# Mutating a minibinder against an ASCH domain-containing protein

The target is an ASCH domain-containing protein: MTAMLEELRDCVPLTAESTAARFAAQEWTPGGKPRDGVETSWRKDGVRGWIQTFRSGIVRVSFAVWIRDVDESGYFDDVDAVYEEGELALAGFLPEIDNSSFAGHLSEAELTASERDEFIAARKWVLDGRILTAGVVQQDTDLPVMVVVSLEEPAPALT

The starting binder is: SFFRRIARADEELVRALEELLRTDEPSPFMRRIIEQFLDLVRAGEPVPARLVRFLRRYVRKFEQ

The predicted pose of the binder on its target:
């Protein structure tokens, strides 16, 4: 997965089209449901990648490196146990970032209040003027808990 | 923190969750978690901070 982040450093500008072209060039498998002619869902070696374009014009490329279902037969303690597993998985993944070719170009950044609320746990960096985030998330209460690594182009006047 | 003082925002959360329980929106799973939370609040017991955050995120879906 970090090899793909290395490829995206040279992707200027970071667009849905340029990102999809880099996924294809790195032999990722497309999901087969393009939007406006652009594949936004990609897979390789058990890693899921996807491309989001927001109304602000921001492009975000994300990679799910760990996924775990929540046991819906229990109580919150069972959810919290999966969050703890996610935190361990995040901690186990951070050395891959630290050992990457781009590690020397990372500058650690503070999470916003919104990001602290969104992530169960996270780390955030600036990389070549872009935002790199690695965190434990759950998008909805009945969806899997994931460790997601994301690279995004910041909005020039908005955050 | 394991201990939480019930704030005005937490009282709004309690009311929103009680209203949701009167609807068909929550799954059986979410009903159990909401009821677990409300039981702690009504008993004056400490509430886990992660549970409060989890339920705030849940309620936020219905404010849109």
């Amino acid at each position: 997965m970090t090899a793909m982040l290395e490829e995206l450093r040279d992707c200027v500008p970071l667009t849905a089209e340029s990102t999809a072209a880099r996924f294809a060039a790195q032999e990722w498998t497309p999901g087969g449901k393009p939007r406006d002619g652009v594949e936004t869902s990609w897979r390789k070696d058990g890693v899921r990648g996807w491309i989001q374009t927001f109304r602000s014009g921001i492009v975000r490329v994300s990679f799910a490196v760990w996924i775990r279902d929540v046991d819906e037969s229990g109580y919150f303690d069972d959810v919290d146990a999966v969050y703890e597993e996610g935190e361990l998985a995040l901690a186990g993944f951070l050395p891959e970032i630290d050992n990457s070719s781009f590690a020397g170009h990372l500058s650690e950044a503070e999470l916003t209040a919104s990001e602290r609320d969104e992530f169960i746990a996270a780390r955030k960096w600036v990389l070549d003027g872009r935002i790199l985030t690695a965190g434990v998330v759950q998008q909805d209460t009945d969806l899997p808990v994931m460790v997601v690594v994301s690279l995004e182009e910041p909005a020039p006047a908005l955050t | 923190s394991f201990f939480r003082r019930i704030a005005r925002a937490d009282e709004e959360l309690v009311r929103a969750l009680e209203e949701l329980l009167r609807t068909d929106e929550p799954s059986p799973f979410m009903r159990r978690i909401i009821e677990q939370f409300l039981d702690l609040v009504r008993a004056g017991e400490p509430v886990p901070a992660r549970l409060v955050r989890f339920l705030r995120r849940y309620v936020r879906k219905f404010e849109q």

All structures and binding outcomes here are computed predictions, not measurements.

## Q36E

Problem: Suppose the binder takes Q36E in helix 2. Would that be an upgrade for predicted binding?

Solution: No, a large downgrade. Gln36 rests against target Tyr75, whereas the Glu36 variant has no reliable bound pose. Glutamate has nearly the same shape, so the likely trouble is its negative charge facing an acidic target.

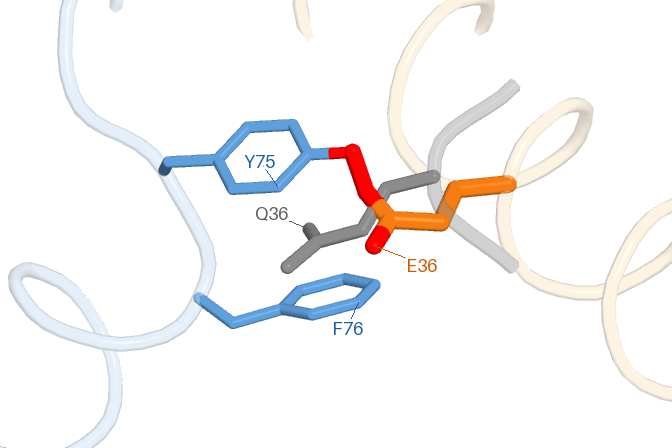
Q36E beside target Tyr75 and Phe76, with the old side chain gray, the new one orange and target residues blue. Each close-up shows one of several predicted models, with close polar atoms joined by dashes; the discussion ignores those that don't recur across predictions.

## R50Y

Problem: Label R50Y, in the binder's helix 3, as gain, loss or neutral for predicted binding.

Solution: A large loss. Arg50 lies against target Phe76 and forms salt bridges with target Asp80 and Glu87. With tyrosine, the binder cannot be placed with confidence, plausibly because a neutral ring cannot replace those charge pairs.

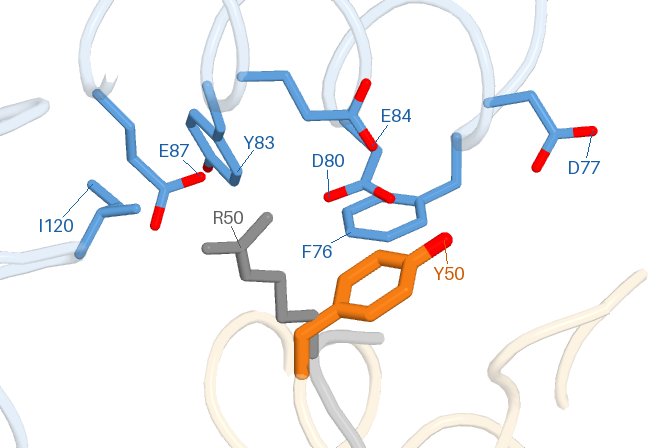
R50Y laid onto the earlier design's pose, near target Phe76, Asp80 and Glu87.

## F54Y

Problem: With F54Y in helix 3, is modelled binding tightened or loosened?

Solution: Tightened, by the look of it. Tyr54 keeps the contacts of Phe54 with target Phe76, Val79 and Thr141 and also reaches Tyr83. Binder Phe29 gains contact with target Gly74 and Tyr75. The hydroxyl seems to fit the edge of this greasy patch without disturbing the ring. F54Y enters the running best.

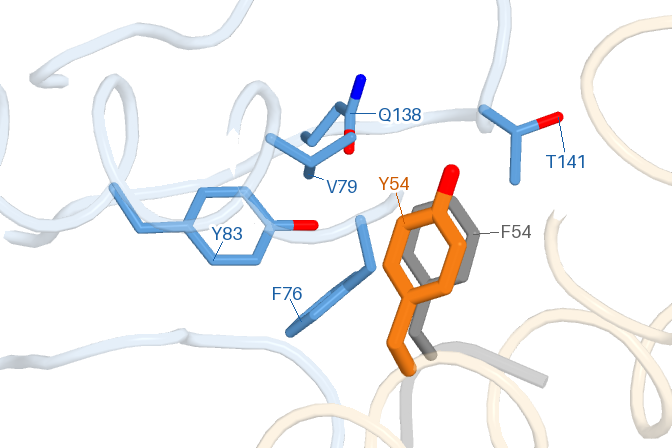
F54Y among target Phe76, Val79, Tyr83 and Thr141.

## R50N

Problem: Would swapping in R50N upgrade the predicted binding of the running best?

Solution: No, it is a downgrade. Asn50 touches target Phe76 and Tyr83 and hydrogen-bonds to Asp80, but the salt bridges to Asp80 and Glu87 are gone. Binder Gln36 and Tyr54 also lose contact with target Tyr75 and Tyr83, respectively. New bonds from binder Arg53 and Arg57 to the target backbone apparently cannot make up for the missing charge.

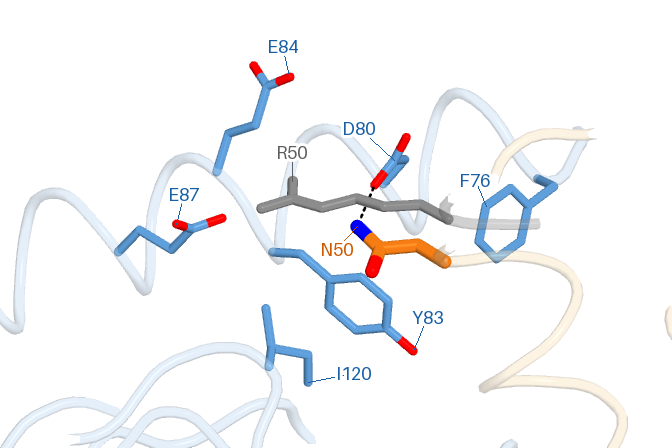
R50N near target Phe76, Asp80, Tyr83 and Glu87.

## L51M and V52I

Problem: Is the variant with L51M and V52I, both in helix 3, a predicted gain, a loss or neutral?

Solution: A gain. Met51 leans on target Phe76 as leucine does, and neither valine nor isoleucine at 52 holds a steady target contact. Elsewhere, binder Gln36 gains a hydrogen bond to the backbone of target Phe76, and binder Arg53 to those of target Asp117 and Glu118, while binder Tyr54 and Arg57 let go of target Tyr83. The helices may settle differently, but neither mutation can be credited alone. Both join F54Y in the running best.

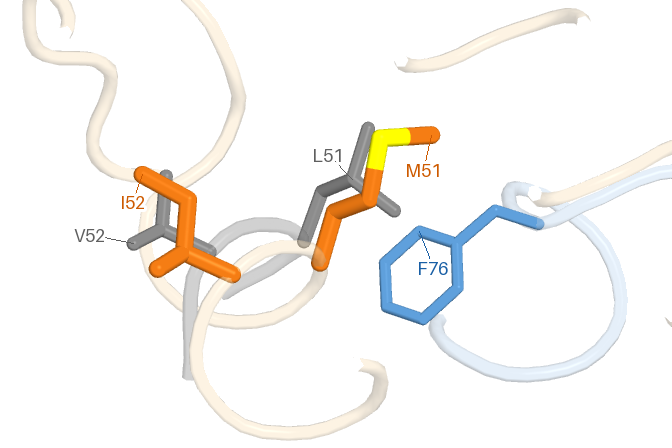
L51M and V52I shown with target Phe76.

## K61Y

Problem: Does K61Y, near the end of helix 3, tighten or loosen predicted binding?

Solution: It appears to loosen it greatly. Lys61 lies against target Asp140 and forms a salt bridge with it, while Tyr61 only grazes that residue. A flexible, positive side chain probably suits this acidic loop better than a stiff, neutral ring.

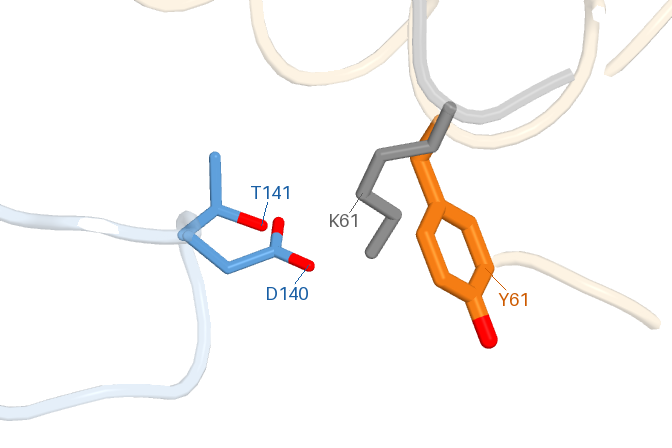
K61Y beside target Asp140 and Thr141.

## Q36K

Problem: Suppose Q36K goes into the binder. Is an upgrade in binding expected?

Solution: No, a steep downgrade. In the running best, Gln36 touches target Tyr75 and hydrogen-bonds to the backbone of target Phe76. Lysine leaves no trustworthy pose. Since both charges fare badly here, the site seems to depend on glutamine's neutral amide more than on the target's overall charge.

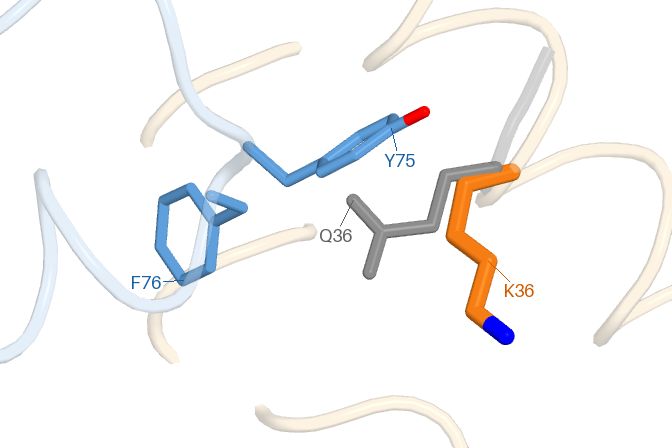
Q36K beside target Tyr75 and Phe76.

## Y54F and R60N

Problem: Label the helix 3 pair Y54F and R60N as gain, loss or neutral for computed binding.

Solution: A large loss. Phe54 still meets target Phe76, Val79 and Thr141, but Asn60 offers no steady contact in place of Arg60's salt bridge to target Asp117. Binder Arg53 also loses its bonds to the target backbone, and binder Phe29 leaves target Tyr75. The missing bridge may matter, yet Y54F reverses an earlier gain, so the cost cannot be assigned to one mutation.

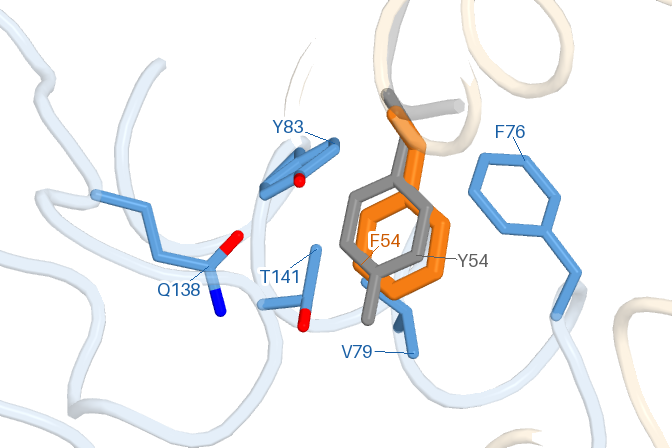
Y54F among target Phe76, Val79, Tyr83 and Thr141.

## Q36Y and Y54M

Problem: With Q36Y and Y54M together, is modelled binding tightened or loosened?

Solution: Much loosened, it seems. No dependable pose remains to compare with the contacts of Gln36 at target Tyr75 and Phe76, or of Tyr54 at target Phe76, Val79 and Thr141. A bulky ring replaces an amide in one helix, and a flexible chain replaces a ring in the other. Either could be responsible.

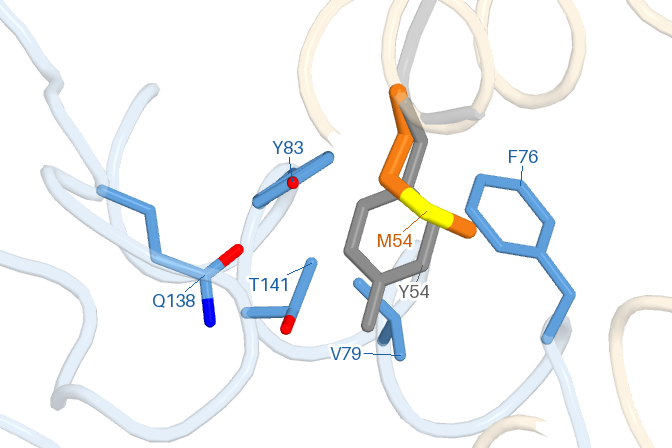
Y54M laid onto the earlier design's pose, near target Phe76, Val79 and Thr141.

## Q36V

Problem: Would putting Q36V into the running best be an upgrade for predicted binding?

Solution: No, a severe downgrade, and the binder's placement becomes uncertain. Valine's short, branched side chain cannot make glutamine's hydrogen bond to the backbone of target Phe76, may fall short of target Tyr75, and is less suited to a helix. Being uncharged is apparently not enough here.

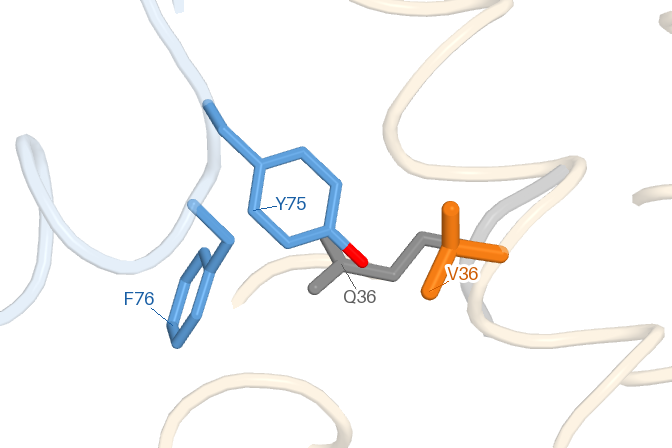
Q36V beside target Tyr75 and Phe76.

## F29V and K61R

Problem: Does F29V in helix 2, paired with K61R, count as gain, loss or neutral for predicted binding?

Solution: A loss. Phe29 spreads across target Val70, Glu72, Gly74, Tyr75 and Val79, whereas Val29 reaches only Glu72. Nearby binder residues pick up contacts with target Gly74, but binder Arg32 loses its hydrogen bonds to that loop. Arg61 keeps the salt bridge to target Asp140 without lysine's packing. Removing the broad ring is a plausible cause, though K61R may contribute.

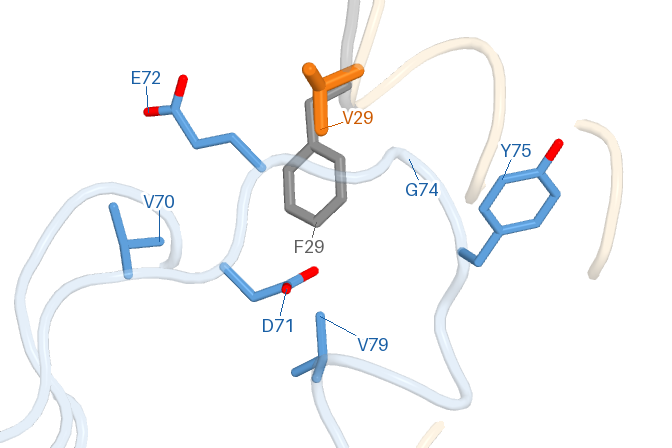
F29V facing target Val70, Glu72, Gly74, Tyr75 and Val79.

## R32K and K61R

Problem: With R32K in helix 2 alongside K61R, is binding expected to tighten or loosen?

Solution: To loosen. Lys32 stays against target Tyr75, but bonds to the backbone of target Ser73 and Gly74, where arginine uses Glu72 and Gly74. Arg61 preserves the contacts with target Asp140, while binder Arg53 shifts from the backbone of target Asp117 and Glu118 to that of Arg116. Both mutations conserve charge, which suggests that reach and hydrogen-bond geometry matter too.

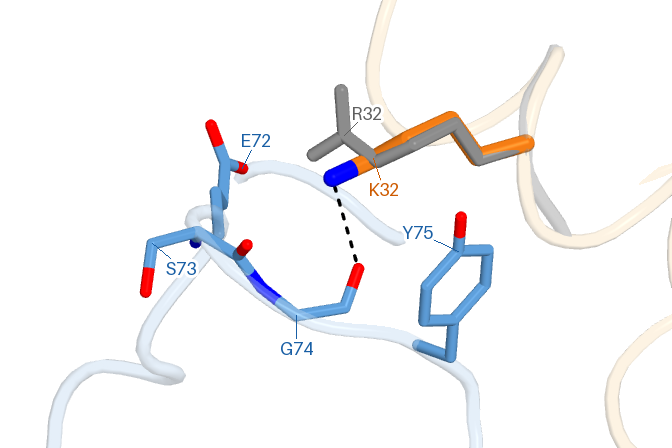
R32K beside target Glu72, Ser73, Gly74 and Tyr75.

## R50N and K61R

Problem: Suppose R50N and K61R are swapped in together. Would predicted binding be upgraded?

Solution: No, it is sharply downgraded. Asn50 again trades the salt bridges with target Asp80 and Glu87 for a hydrogen bond to Asp80 and contact with Tyr83. Arg61 bridges to target Asp140 and Asp142 and bonds to Thr141, but binder Phe29 and Met30 lose some packing. The added polar contacts seemingly fail to offset the losses elsewhere.

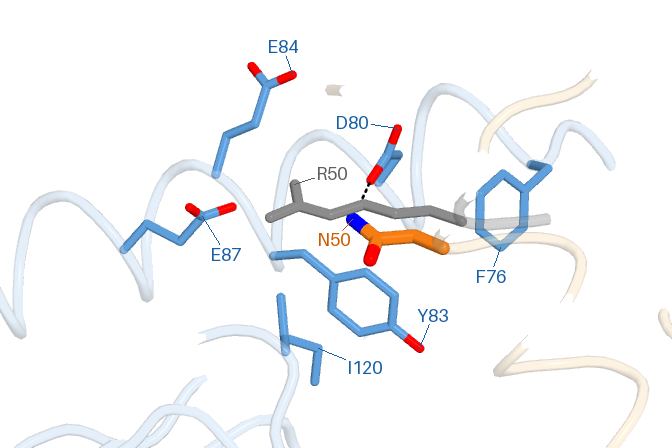
R50N with target Phe76, Asp80, Tyr83 and Glu87.

## R50N and R53A

Problem: Label the variant carrying R50N and R53A as gain, loss or neutral for modelled binding.

Solution: A heavy loss, with no convincing bound arrangement. In the running best, Arg50 pairs with target Asp80 and Glu87, while Arg53 bonds to the backbone of target Asp117 and Glu118 and touches Ile120. Removing both arginines probably deprives helix 3 of anchors on these acidic patches.

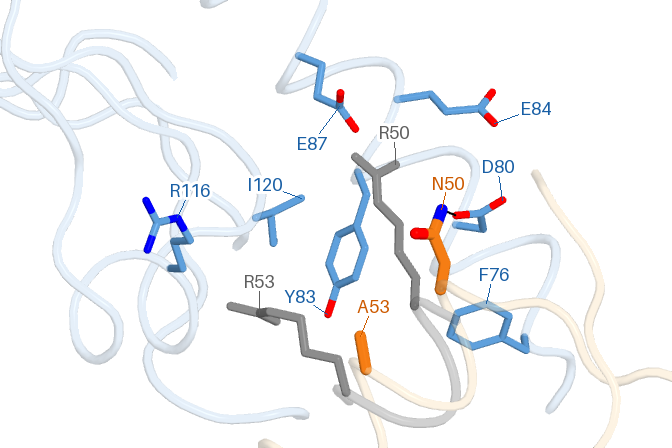
R50N and R53A near target Asp80, Glu87, Arg116 and Ile120.

## K61E

Problem: With K61E, is the binder's predicted hold tightened or loosened?

Solution: Greatly loosened, by all appearances. Lys61 pairs with target Asp140, while the Glu61 variant finds no reliable pose. Reversing the charge likely turns attraction into repulsion, especially with target Asp142 in the same loop.

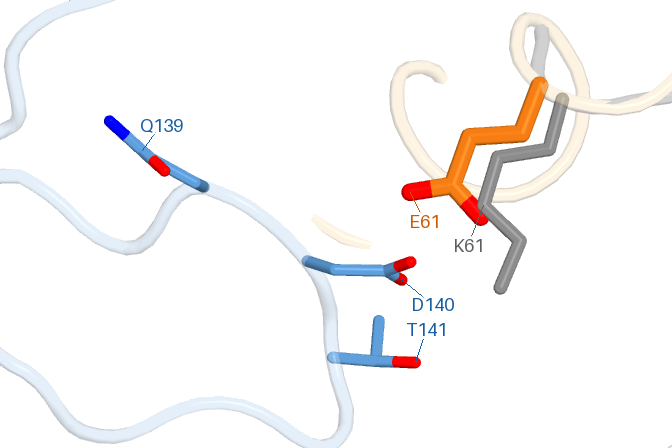
K61E laid onto the earlier design's pose, beside target Gln139, Asp140 and Thr141.

## Y58E

Problem: If helix 3 takes Y58E, is that an upgrade for computed binding?

Solution: No, a major downgrade. Tyr58 sits against target Thr141, and with glutamate the complex can no longer be modelled confidently. The mutation removes an aromatic surface and would put a negative charge near target Asp140, and both changes may hurt.

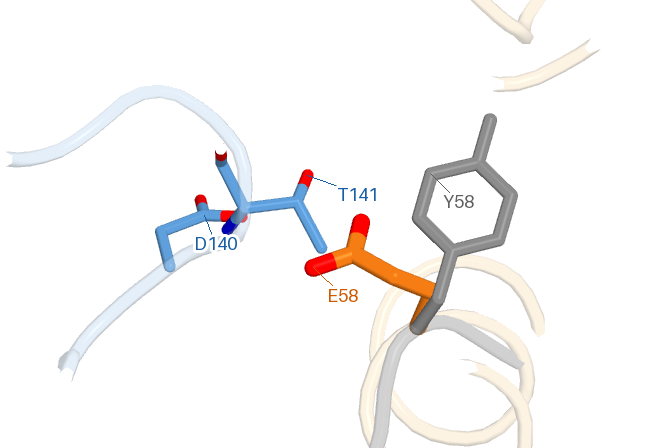
Y58E laid onto the earlier design's pose, beside target Asp140 and Thr141.

## R57H

Problem: Is R57H, in helix 3, a gain, a loss or neutral for predicted binding?

Solution: A gain. Arg57 hydrogen-bonds to the backbone of target Gln138. His57 instead nestles against target Asp117 and bonds to both its backbone and its side chain. The compact polar ring seems to fit well enough to outweigh giving up arginine's charge and the contact between binder Met30 and target Thr141. R57H joins the running best.

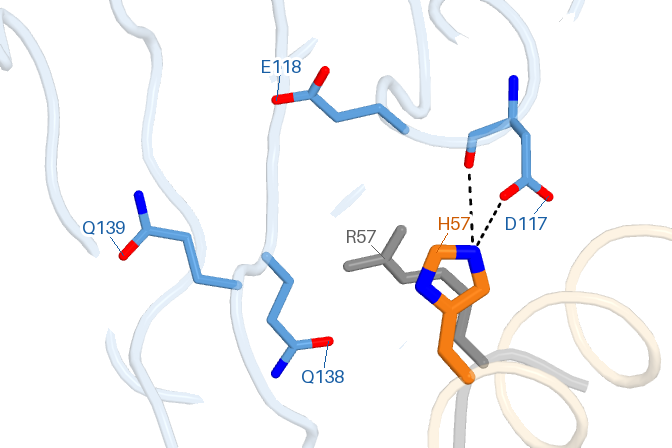
R57H among target Asp117, Glu118, Gln138 and Gln139.

## The resulting design

The best design overall carries L51M, V52I, F54Y and R57H. It is predicted to bind far better than the starting binder, with a confidently modelled interface.

Its sequence is: SFFRRIARADEELVRALEELLRTDEPSPFMRRIIEQFLDLVRAGEPVPARMIRYLRHYVRKFEQ

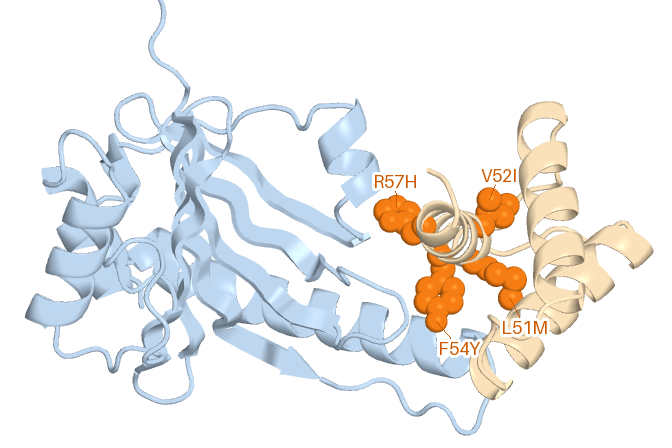
The whole final complex, with the target pale blue, the binder pale orange and the side chains that differ from the start as orange spheres.

## What does this target want from a binder?

On binder helix 2, the predictions favor a broad aromatic ring at 29, covering target residues from Val70 to Val79, and arginine at 32, bonding to the loop backbone, though both preferences rest on paired mutations. Binder Ile33, never varied, supplies hydrophobic contact with target Tyr75 and Phe76. Position 36 favors glutamine's neutral amide over every replacement tried.

On helix 3, they favor positive side chains opposite the target's acids: Arg50 for Asp80 and Glu87, Lys61 for Asp140 and, less certainly, Arg60 for Asp117. Binder Arg53 and His57 provide hydrogen bonds around target Asp117. Tyrosines at 54 and 58 suit the target surface formed by Phe76, Val79 and Thr141, and binder Met51 and Ile52 are favored as a pair.

The predictions disfavor glutamate at binder positions 36, 58 and 61, and the neutral replacements tried at 50 and 61. Yet adding positive charge at 36 hurts and replacing arginine at 57 helps, so even on this acidic target they appear to reward charge mainly where it meets a well-placed partner.